Side-chain replacements in a nanobody against ferrous iron transport protein A

The target is ferrous iron transport protein A from a Clostridiaceae bacterium.

Target sequence: MVPLTCIKPGEECKILRVVGKDNLRSHLKDMGFVPGSSIQLICANCDNVICKLKNTRIAIDQDIARKIMV

Starting nanobody, numbered sequentially along the chain: QVQLQESGGGLVQAGGSLRLSCAASGGTISDLASAWFRQAPGKAREFAAGITSRRDATDYEDSVKGRFTISRDNAKNTMYLQMNSLKPEDTAVYYCAAVEHKGIFIFDSSDEYKYWGKGTQVTVSS

Backbone model:
Amino acid sequence: MVPLTCIKPGEECKILRVVGKDNLRSHLKDMGFVPGSSIQLICANCDNVICKLKNTRIAIDQDIARKIMV
Amino acid sequence: QVQLQESGGGLVQAGGSLRLSCAASGGTISDLASAWFRQAPGKAREFAAGITSRRDATDYEDSVKGRFTISRDNAKNTMYLQMNSLKPEDTAVYYCAAVEHKGIFIFDSSDEYKYWGKGTQVTVSS
């Protein structure tokens, strides 16, 4: 189990869980970041990642992306 | 108030190139997530390319990937779309759009973007 920020661009994986405070976890769950969902890392830099989830492109700060375990 | 103004549109033959510019005022372009959307006649507005705030993570709609490049010049407070190998299917009004930094957002959804330019026409003849 690793943070989303540790996978390579282009890799597709499944979400295992989301960690963090209750309101952040609830918001991520509402956007589709739930266990079993497929996620593809598109691009990453020091501040941001872009990922693809359910055919949408989602931009996420590094701090938030570290809370998505894959 | 952030204001965006597109320029660089026009008529070009298939296979040609254009560079669109999106000049920002009333805000700093590097602090904004920015994107280009396009709308062909009779079609919905669609995402073409986007760039995150600050450290320039980018992505592109599949049909333009490898041909279009989004970039930013912070000294000129301007975003660009370099369009190469243009096809008649690229004919559309191109809009630049921007929004203040968010920790998480749907990067390719027009509903996420707050500031919009008026659009610039790109016409690609065969």
């Amino acid at each position: 189990m690793v943070p989303l920020t540790c996978i390579k661009p282009g890799e597709e994986c499944k979400i295992l869980r989301v960690v963090g405070k209750d309101n952040l976890r609830s918001h991520l769950k509402d956007m589709g970041f739930v266990p079993g969902s497929s996620i593809q890392l598109i691009c990453a830099n020091c501040d941001n990642v872009i990922c693809k989830l359910k055919n949408t492109r989602i931009a996420i700060d590094q701090d938030i992306a570290r809370k998505i375990m894959v | 108030q952030v204001q965006l103004q597109e320029s660089g549109g026009g008529l070009v033959q298939a296979g040609g190139s254009l560079r669109l510019s999106c000049a920002a005022s009333g805000g700093t372009i590097s602090d904004l997530a920015s994107a280009w959307f396009r709308q062909a006649p009779g079609k919905a507005r669609e995402f073409a390319a986007g760039i995150t705030s600050r450290r320039d993570a980018t992505d592109y709609e599949d049909s333009v990937k490898g041909r279009f490049t989004i970039s930013r010049d912070n000294a000129k407070n301007t975003m660009y779309l370099q369009m190469n190998s243009l096809k008649p299917e690229d004919t559309a009004v191109y809009y630049c759009a921007a929004v203040e930094h968010k920790g998480i957002f749907i990067f390719d959804s027009s509903d996420e973007y707050k500031y919009w330019g008026k659009g610039t026409q790109v016409t690609v003849s065969s």

All structures and binding effects described here are computed predictions, not experimental measurements.

Round 1. The first replacement is G103->I in the binder's CDR3, where glycine makes a backbone-to-backbone hydrogen bond with target D61. With isoleucine in place, predicted binding is weaker than for the parent, here the starting design. The hydrogen bond survives and the new side chain rests against D61. A branched hydrocarbon may sit poorly beside this acidic residue, or restrict a loop conformation that glycine allows. G103 stays.

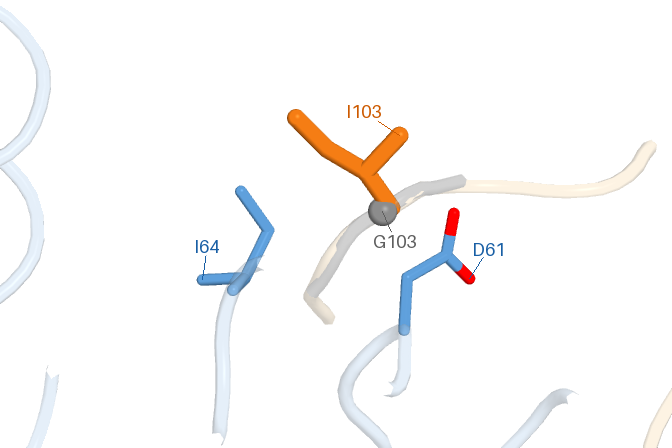
G103->I near target D61 and I64, with the old side chain gray, the new one orange and target residues blue. Throughout, dashed lines are the polar contacts of just the one model drawn; only those that persist from model to model count as bonds in the text.

Round 2. Binder D59, in CDR2, lies against target I42, I50 and R57 and forms a salt bridge with that arginine. Once D59->W is introduced, the nanobody is predicted to become a weaker binder. Tryptophan finds no lasting contact, and binder T52 and A57 both lose touch with target I50. The ring is probably too bulky for the site, and the parent is retained.

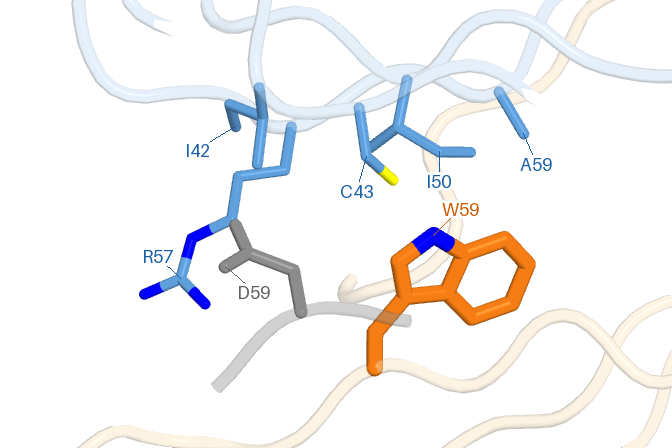
D59->W with target I42, I50 and R57.

Round 3. I104->Q alters a CDR3 residue nestled among target M31, F33, I58 and I60. With glutamine in place, the modelled target is engaged far worse than by the parent. Q104 hydrogen-bonds to target H27 and still touches M31 and I60, but leaves F33 and I58. A polar amide seems a poor substitute for hydrocarbon in this oily patch, so isoleucine remains.

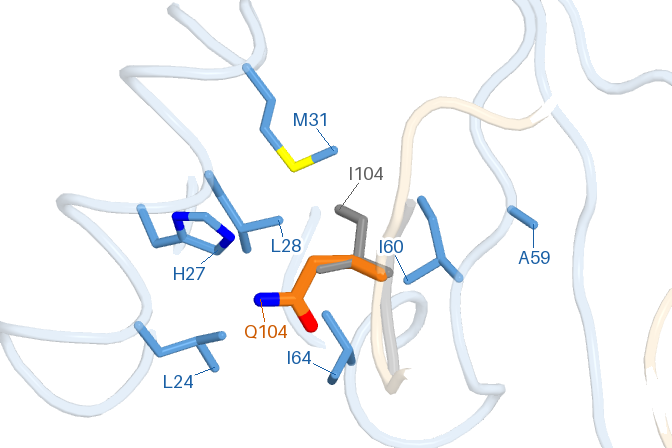
I104->Q with target H27, M31 and I60.

Round 4. D59->G removes the binder side chain paired with target R57, while I104->D puts a charge where isoleucine meets the hydrophobic patch around target M31. With both, the predicted hold on the target loosens greatly. The complex has no reliable modelled arrangement. Burying a carboxylate is a plausible cause, but the two effects cannot be separated. Neither replacement is kept.

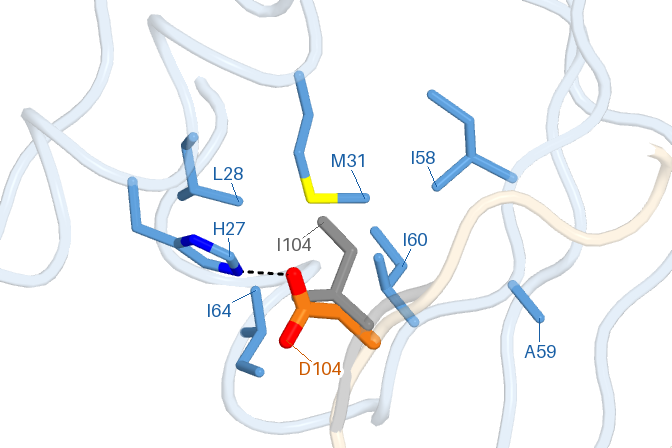
I104->D with target M31, I58 and I60.

Round 5. G103->A is combined with F107->H in CDR3. The glycine bonds to the backbone of target D61; the phenylalanine lies against target I50, R57, I58 and A59 and bonds to the R57 backbone. The prediction flags a possible large loss of affinity, with the binder's placement uncertain. The smaller, more polar histidine may cover the surface poorly, though alanine could also contribute. The parent stands.

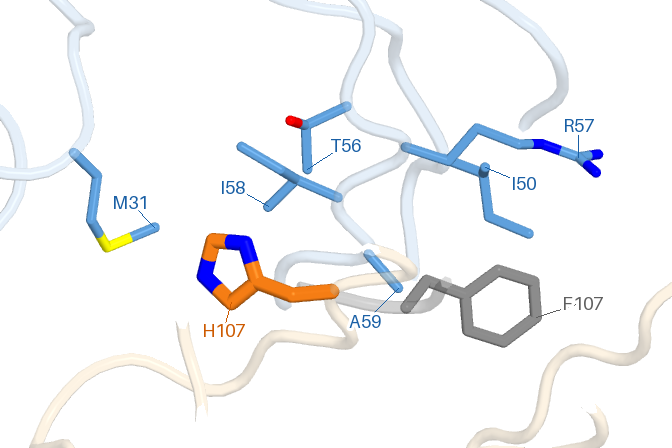
F107->H with target I50, R57, I58 and A59.

Round 6. D59->T changes the CDR2 aspartate that touches target I42 and I50 and pairs with target R57. In the modelled complex, this is an affinity-enhancing change. Threonine gives up the salt bridge and the I42 contact but packs against I50 and R57. Binder D62 gains a salt bridge with target K52, and binder I106 reaches target M31. A compact, uncharged side chain may suit the neighbourhood of I50, especially as binder D62 and D108 already offset the arginine's charge. This design becomes the parent.

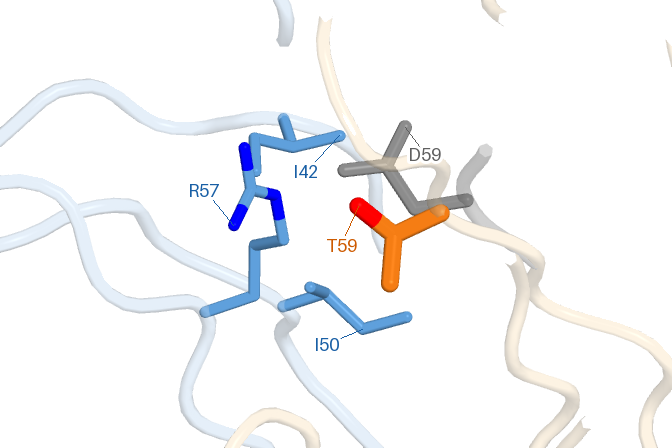
D59->T with target I42, I50 and R57.

Round 7. T59->M and D108->E lengthen two binder side chains. T59 touches target I50 and R57, while D108, in CDR3, touches target T56 and holds R57 by a salt bridge and a hydrogen bond to its backbone. With both in place, predicted binding is much weaker than for the parent. Glutamate preserves the aspartate's interactions, but methionine trades I50 for I42, and binder D62 loses its bridge to target K52. Extra length at either position may disturb the fit. Both are discarded.

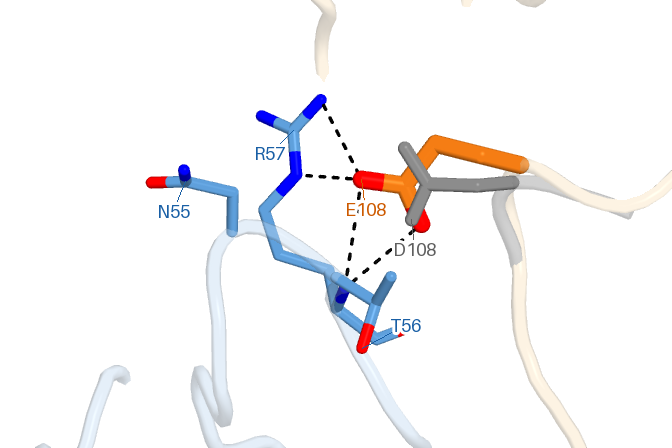
D108->E with target N55, T56 and R57.

Round 8. S53->N changes a CDR2 serine that only grazes target N48. Once it is introduced, the nanobody is expected to bind neither more tightly nor more weakly. Asparagine makes equally little contact, which suggests that this position contributes little. The parent keeps its serine.

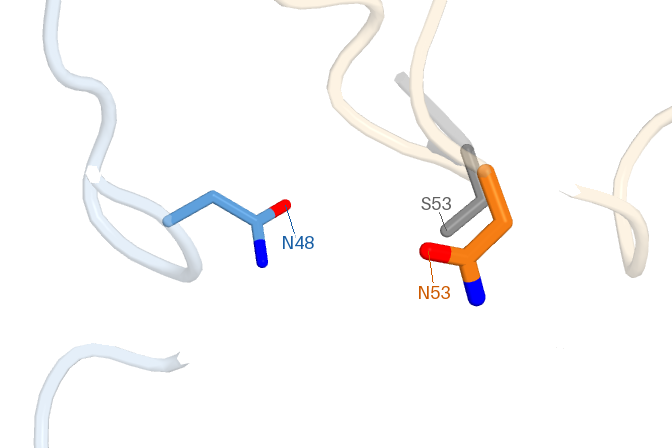
S53->N with target N48.

Round 9. A57->L enlarges a CDR2 residue whose only partner is target I50. With leucine in place, the target is predicted to be engaged better than by the parent. L57 spreads across target C43, A44, N45, N48, V49 and I50, a pair of strands flanking a short loop. It probably helps by reaching surface that alanine leaves unused. L57 joins T59 in the new parent.

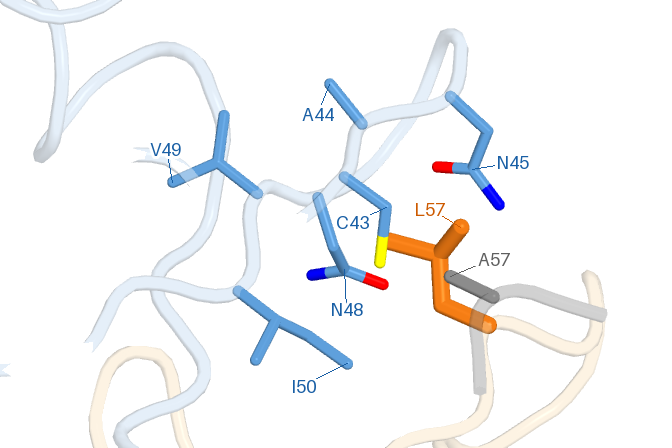
A57->L with target C43, A44, N45, N48, V49 and I50.

Round 10. T59->K replaces the binder threonine lying against target I50 and R57. With lysine, the computed hold on the target loosens sharply, and the binder cannot be placed with confidence. A long, positive side chain would plausibly both crowd the site and repel the arginine. T59 stays.

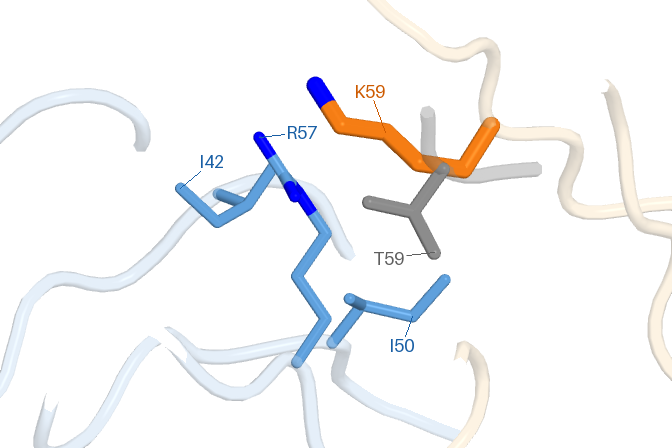
T59->K with target I42, I50 and R57.

Round 11. F107->S removes the CDR3 ring that covers target I50, R57 and A59, at a residue that also bonds to the R57 backbone. The model flags a possible large loss of affinity and gives no dependable bound structure. Serine could in principle make the same backbone bond, so the missing ring is the likely cause. Phenylalanine is retained.

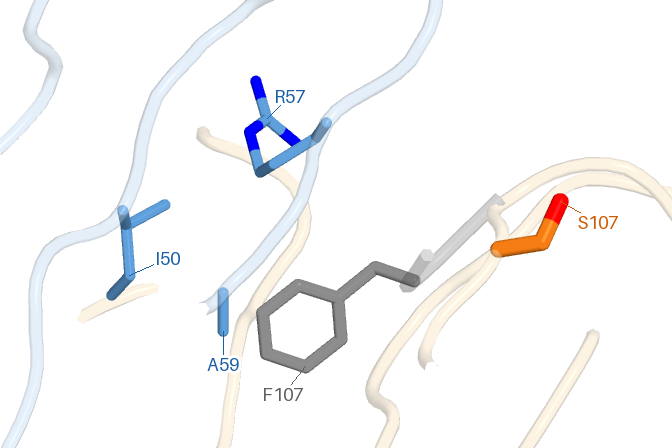
F107->S with target I50, R57 and A59.

Round 12. S110->A changes a CDR3 residue with no consistent target contact. For the modelled complex, the change is affinity-neutral. Alanine also stays clear of the target, so the hydroxyl appears dispensable. The parent is unchanged.

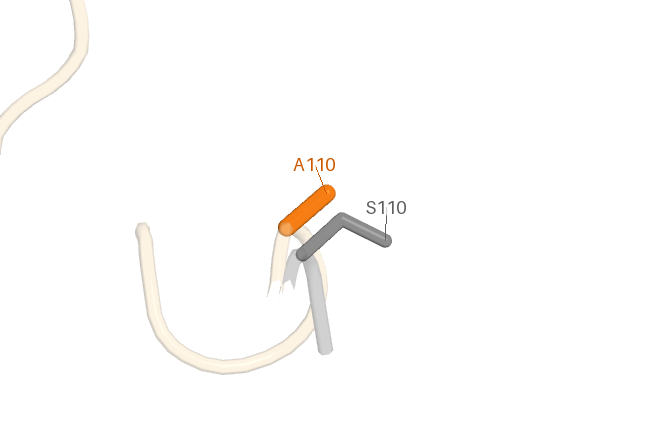
S110->A, with no target residue close enough to be drawn.

Round 13. T59->I comes with F105->Q. Binder T59 touches target I50 and R57, and F105, in CDR3, rests on target A59 and shares a backbone hydrogen bond with it. With both in place, predicted binding is weaker than for the parent. Isoleucine keeps threonine's partners, and glutamine keeps the backbone bond but loses the packing. Binder I104 shifts from target F33 and I58 to L28 and I64. These contacts do not reveal which replacement is responsible, and neither is kept.

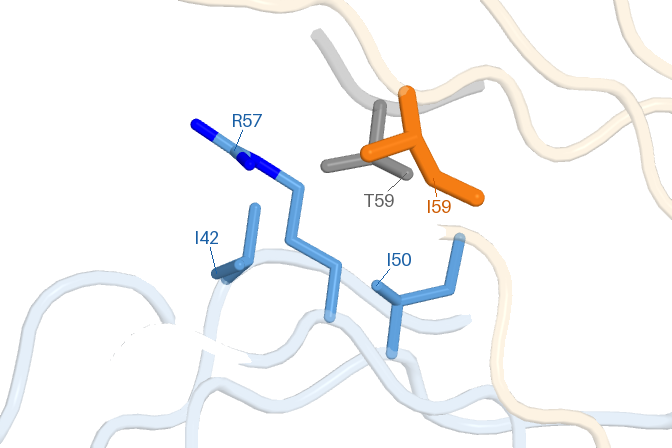
T59->I with target I42, I50 and R57.

Round 14. T52->R alters a CDR2 residue touching target I50, and I106->L alters a CDR3 residue touching target M31 and I58. Once both are introduced, the nanobody is predicted to become a much weaker binder. Arginine leaves I50, hydrogen-bonds to target N48 and forms a salt bridge with target D61, while leucine exchanges I58 for T56. The new polar links may not repay the lost hydrophobic packing, though either replacement could be at fault. The parent stands.

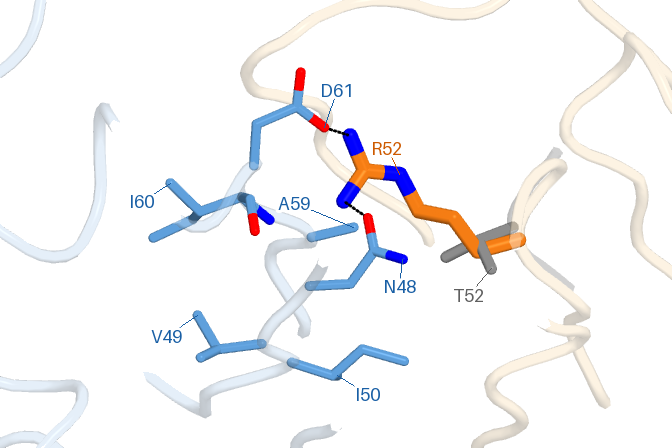
T52->R with target N48, I50, A59 and D61.

Round 15. F107->W enlarges the binder ring lying on target I50, R57 and A59. With tryptophan in place, the modelled target is engaged far worse than by the parent. W107 keeps those partners and the backbone bond, while binder framework residue F47 loses contact with target R57. The contacts hardly explain so large a drop, although the bigger ring may strain a close fit. F107 remains.

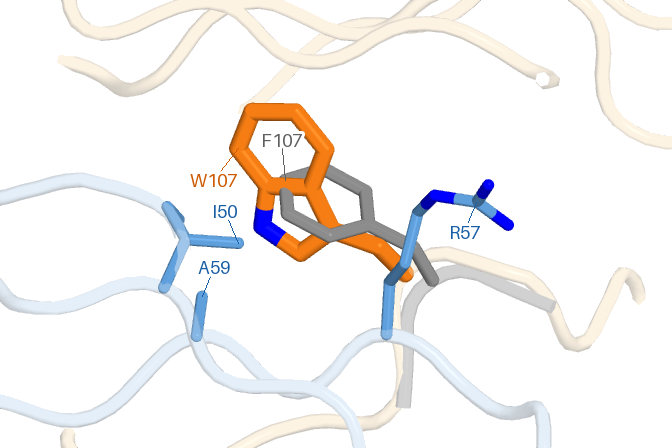
F107->W with target I50, R57 and A59.

Round 16. L57->S shrinks the CDR2 residue that spans target C43 to N45 and N48 to I50. With serine, the predicted hold on the target is essentially unchanged. S57 packs only against I50 but adds a hydrogen bond to target N45, which binder R55 now touches too. These contacts may make up for the lost packing, so bulk is apparently not essential here. The parent keeps L57.

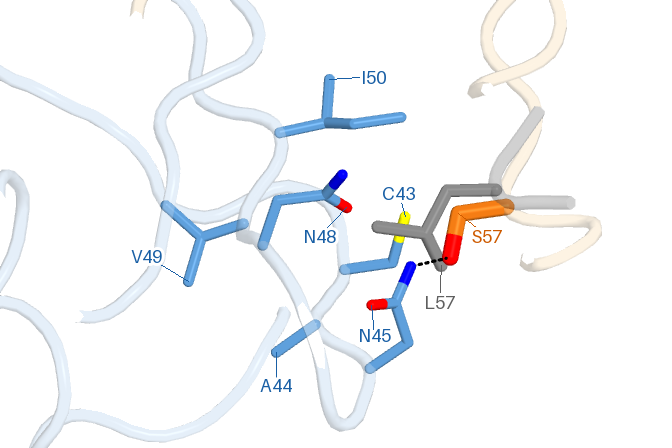
L57->S with target N45, N48 and I50.

Round 17. D56->G is paired with F105->L. Binder D56, in CDR2, just brushes target N45, and binder F105 packs against and backbone-bonds to target A59. The prediction flags a possible gain in affinity. Glycine remains marginal to the interface, and leucine keeps the backbone bond without the packing. Binder I104 moves from target F33 and I58 to L28 and I64, but that shift also appears in rounds 13 and 16, so it does not explain the gain. Neither replacement can be credited alone, and both pass into the new parent.

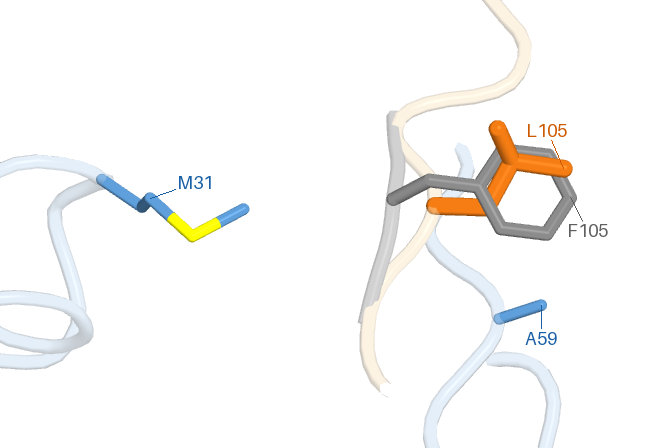
F105->L with target M31 and A59.

Round 18. I104->T and F107->K change two hydrophobic CDR3 residues, the first lying against target L28, M31 and I64, the second against target I50, R57 and A59. For the modelled complex, the pair is a strongly affinity-reducing change, and no trustworthy binding arrangement emerges. Threonine offers less nonpolar surface and lysine brings positive charge toward the arginine; either could account for the result. Both are rejected.

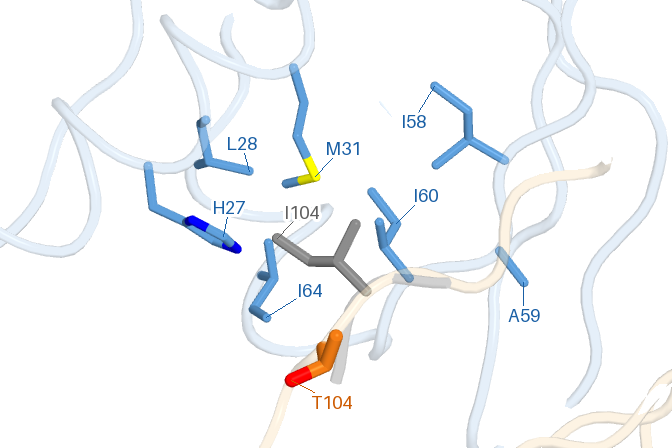
I104->T with target L28, M31 and I64.

The best design is the parent from round 17, carrying D56->G, A57->L, D59->T and F105->L. It is predicted to bind far better than the starting nanobody, with a confidently modelled interface.

Final sequence: QVQLQESGGGLVQAGGSLRLSCAASGGTISDLASAWFRQAPGKAREFAAGITSRRGLTTYEDSVKGRFTISRDNAKNTMYLQMNSLKPEDTAVYYCAAVEHKGILIFDSSDEYKYWGKGTQVTVSS

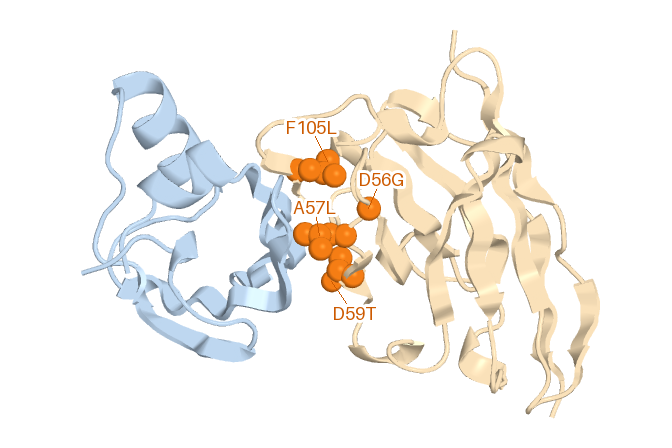
The whole final complex, with the target pale blue, the binder pale orange and side chains that differ from the start as orange spheres.

The predictions favor a CDR3 that lies along the target strand from R57 to D61, held by backbone hydrogen bonds from binder positions 103, 105 and 107. Two hydrophobic side chains appear to anchor it: isoleucine at 104, against target L28, M31 and I64, and phenylalanine at 107, over target I50, R57 and A59. Glycine is preferred at 103, while leucine serves at 105.

In CDR2, the predictions favor compact, uncharged threonine at 59 and accept either leucine packing or a serine hydrogen bond at 57. Salt bridges complete the modelled interface: binder D62 with target K52 and R57, binder D108 with target R57, and binder R55 with target D47. Binder positions 53 and 110 tolerate the small changes tried. The choices to avoid, on these predictions, are polar residues at 104, smaller or larger substitutes for F107, and bulk or positive charge at 59.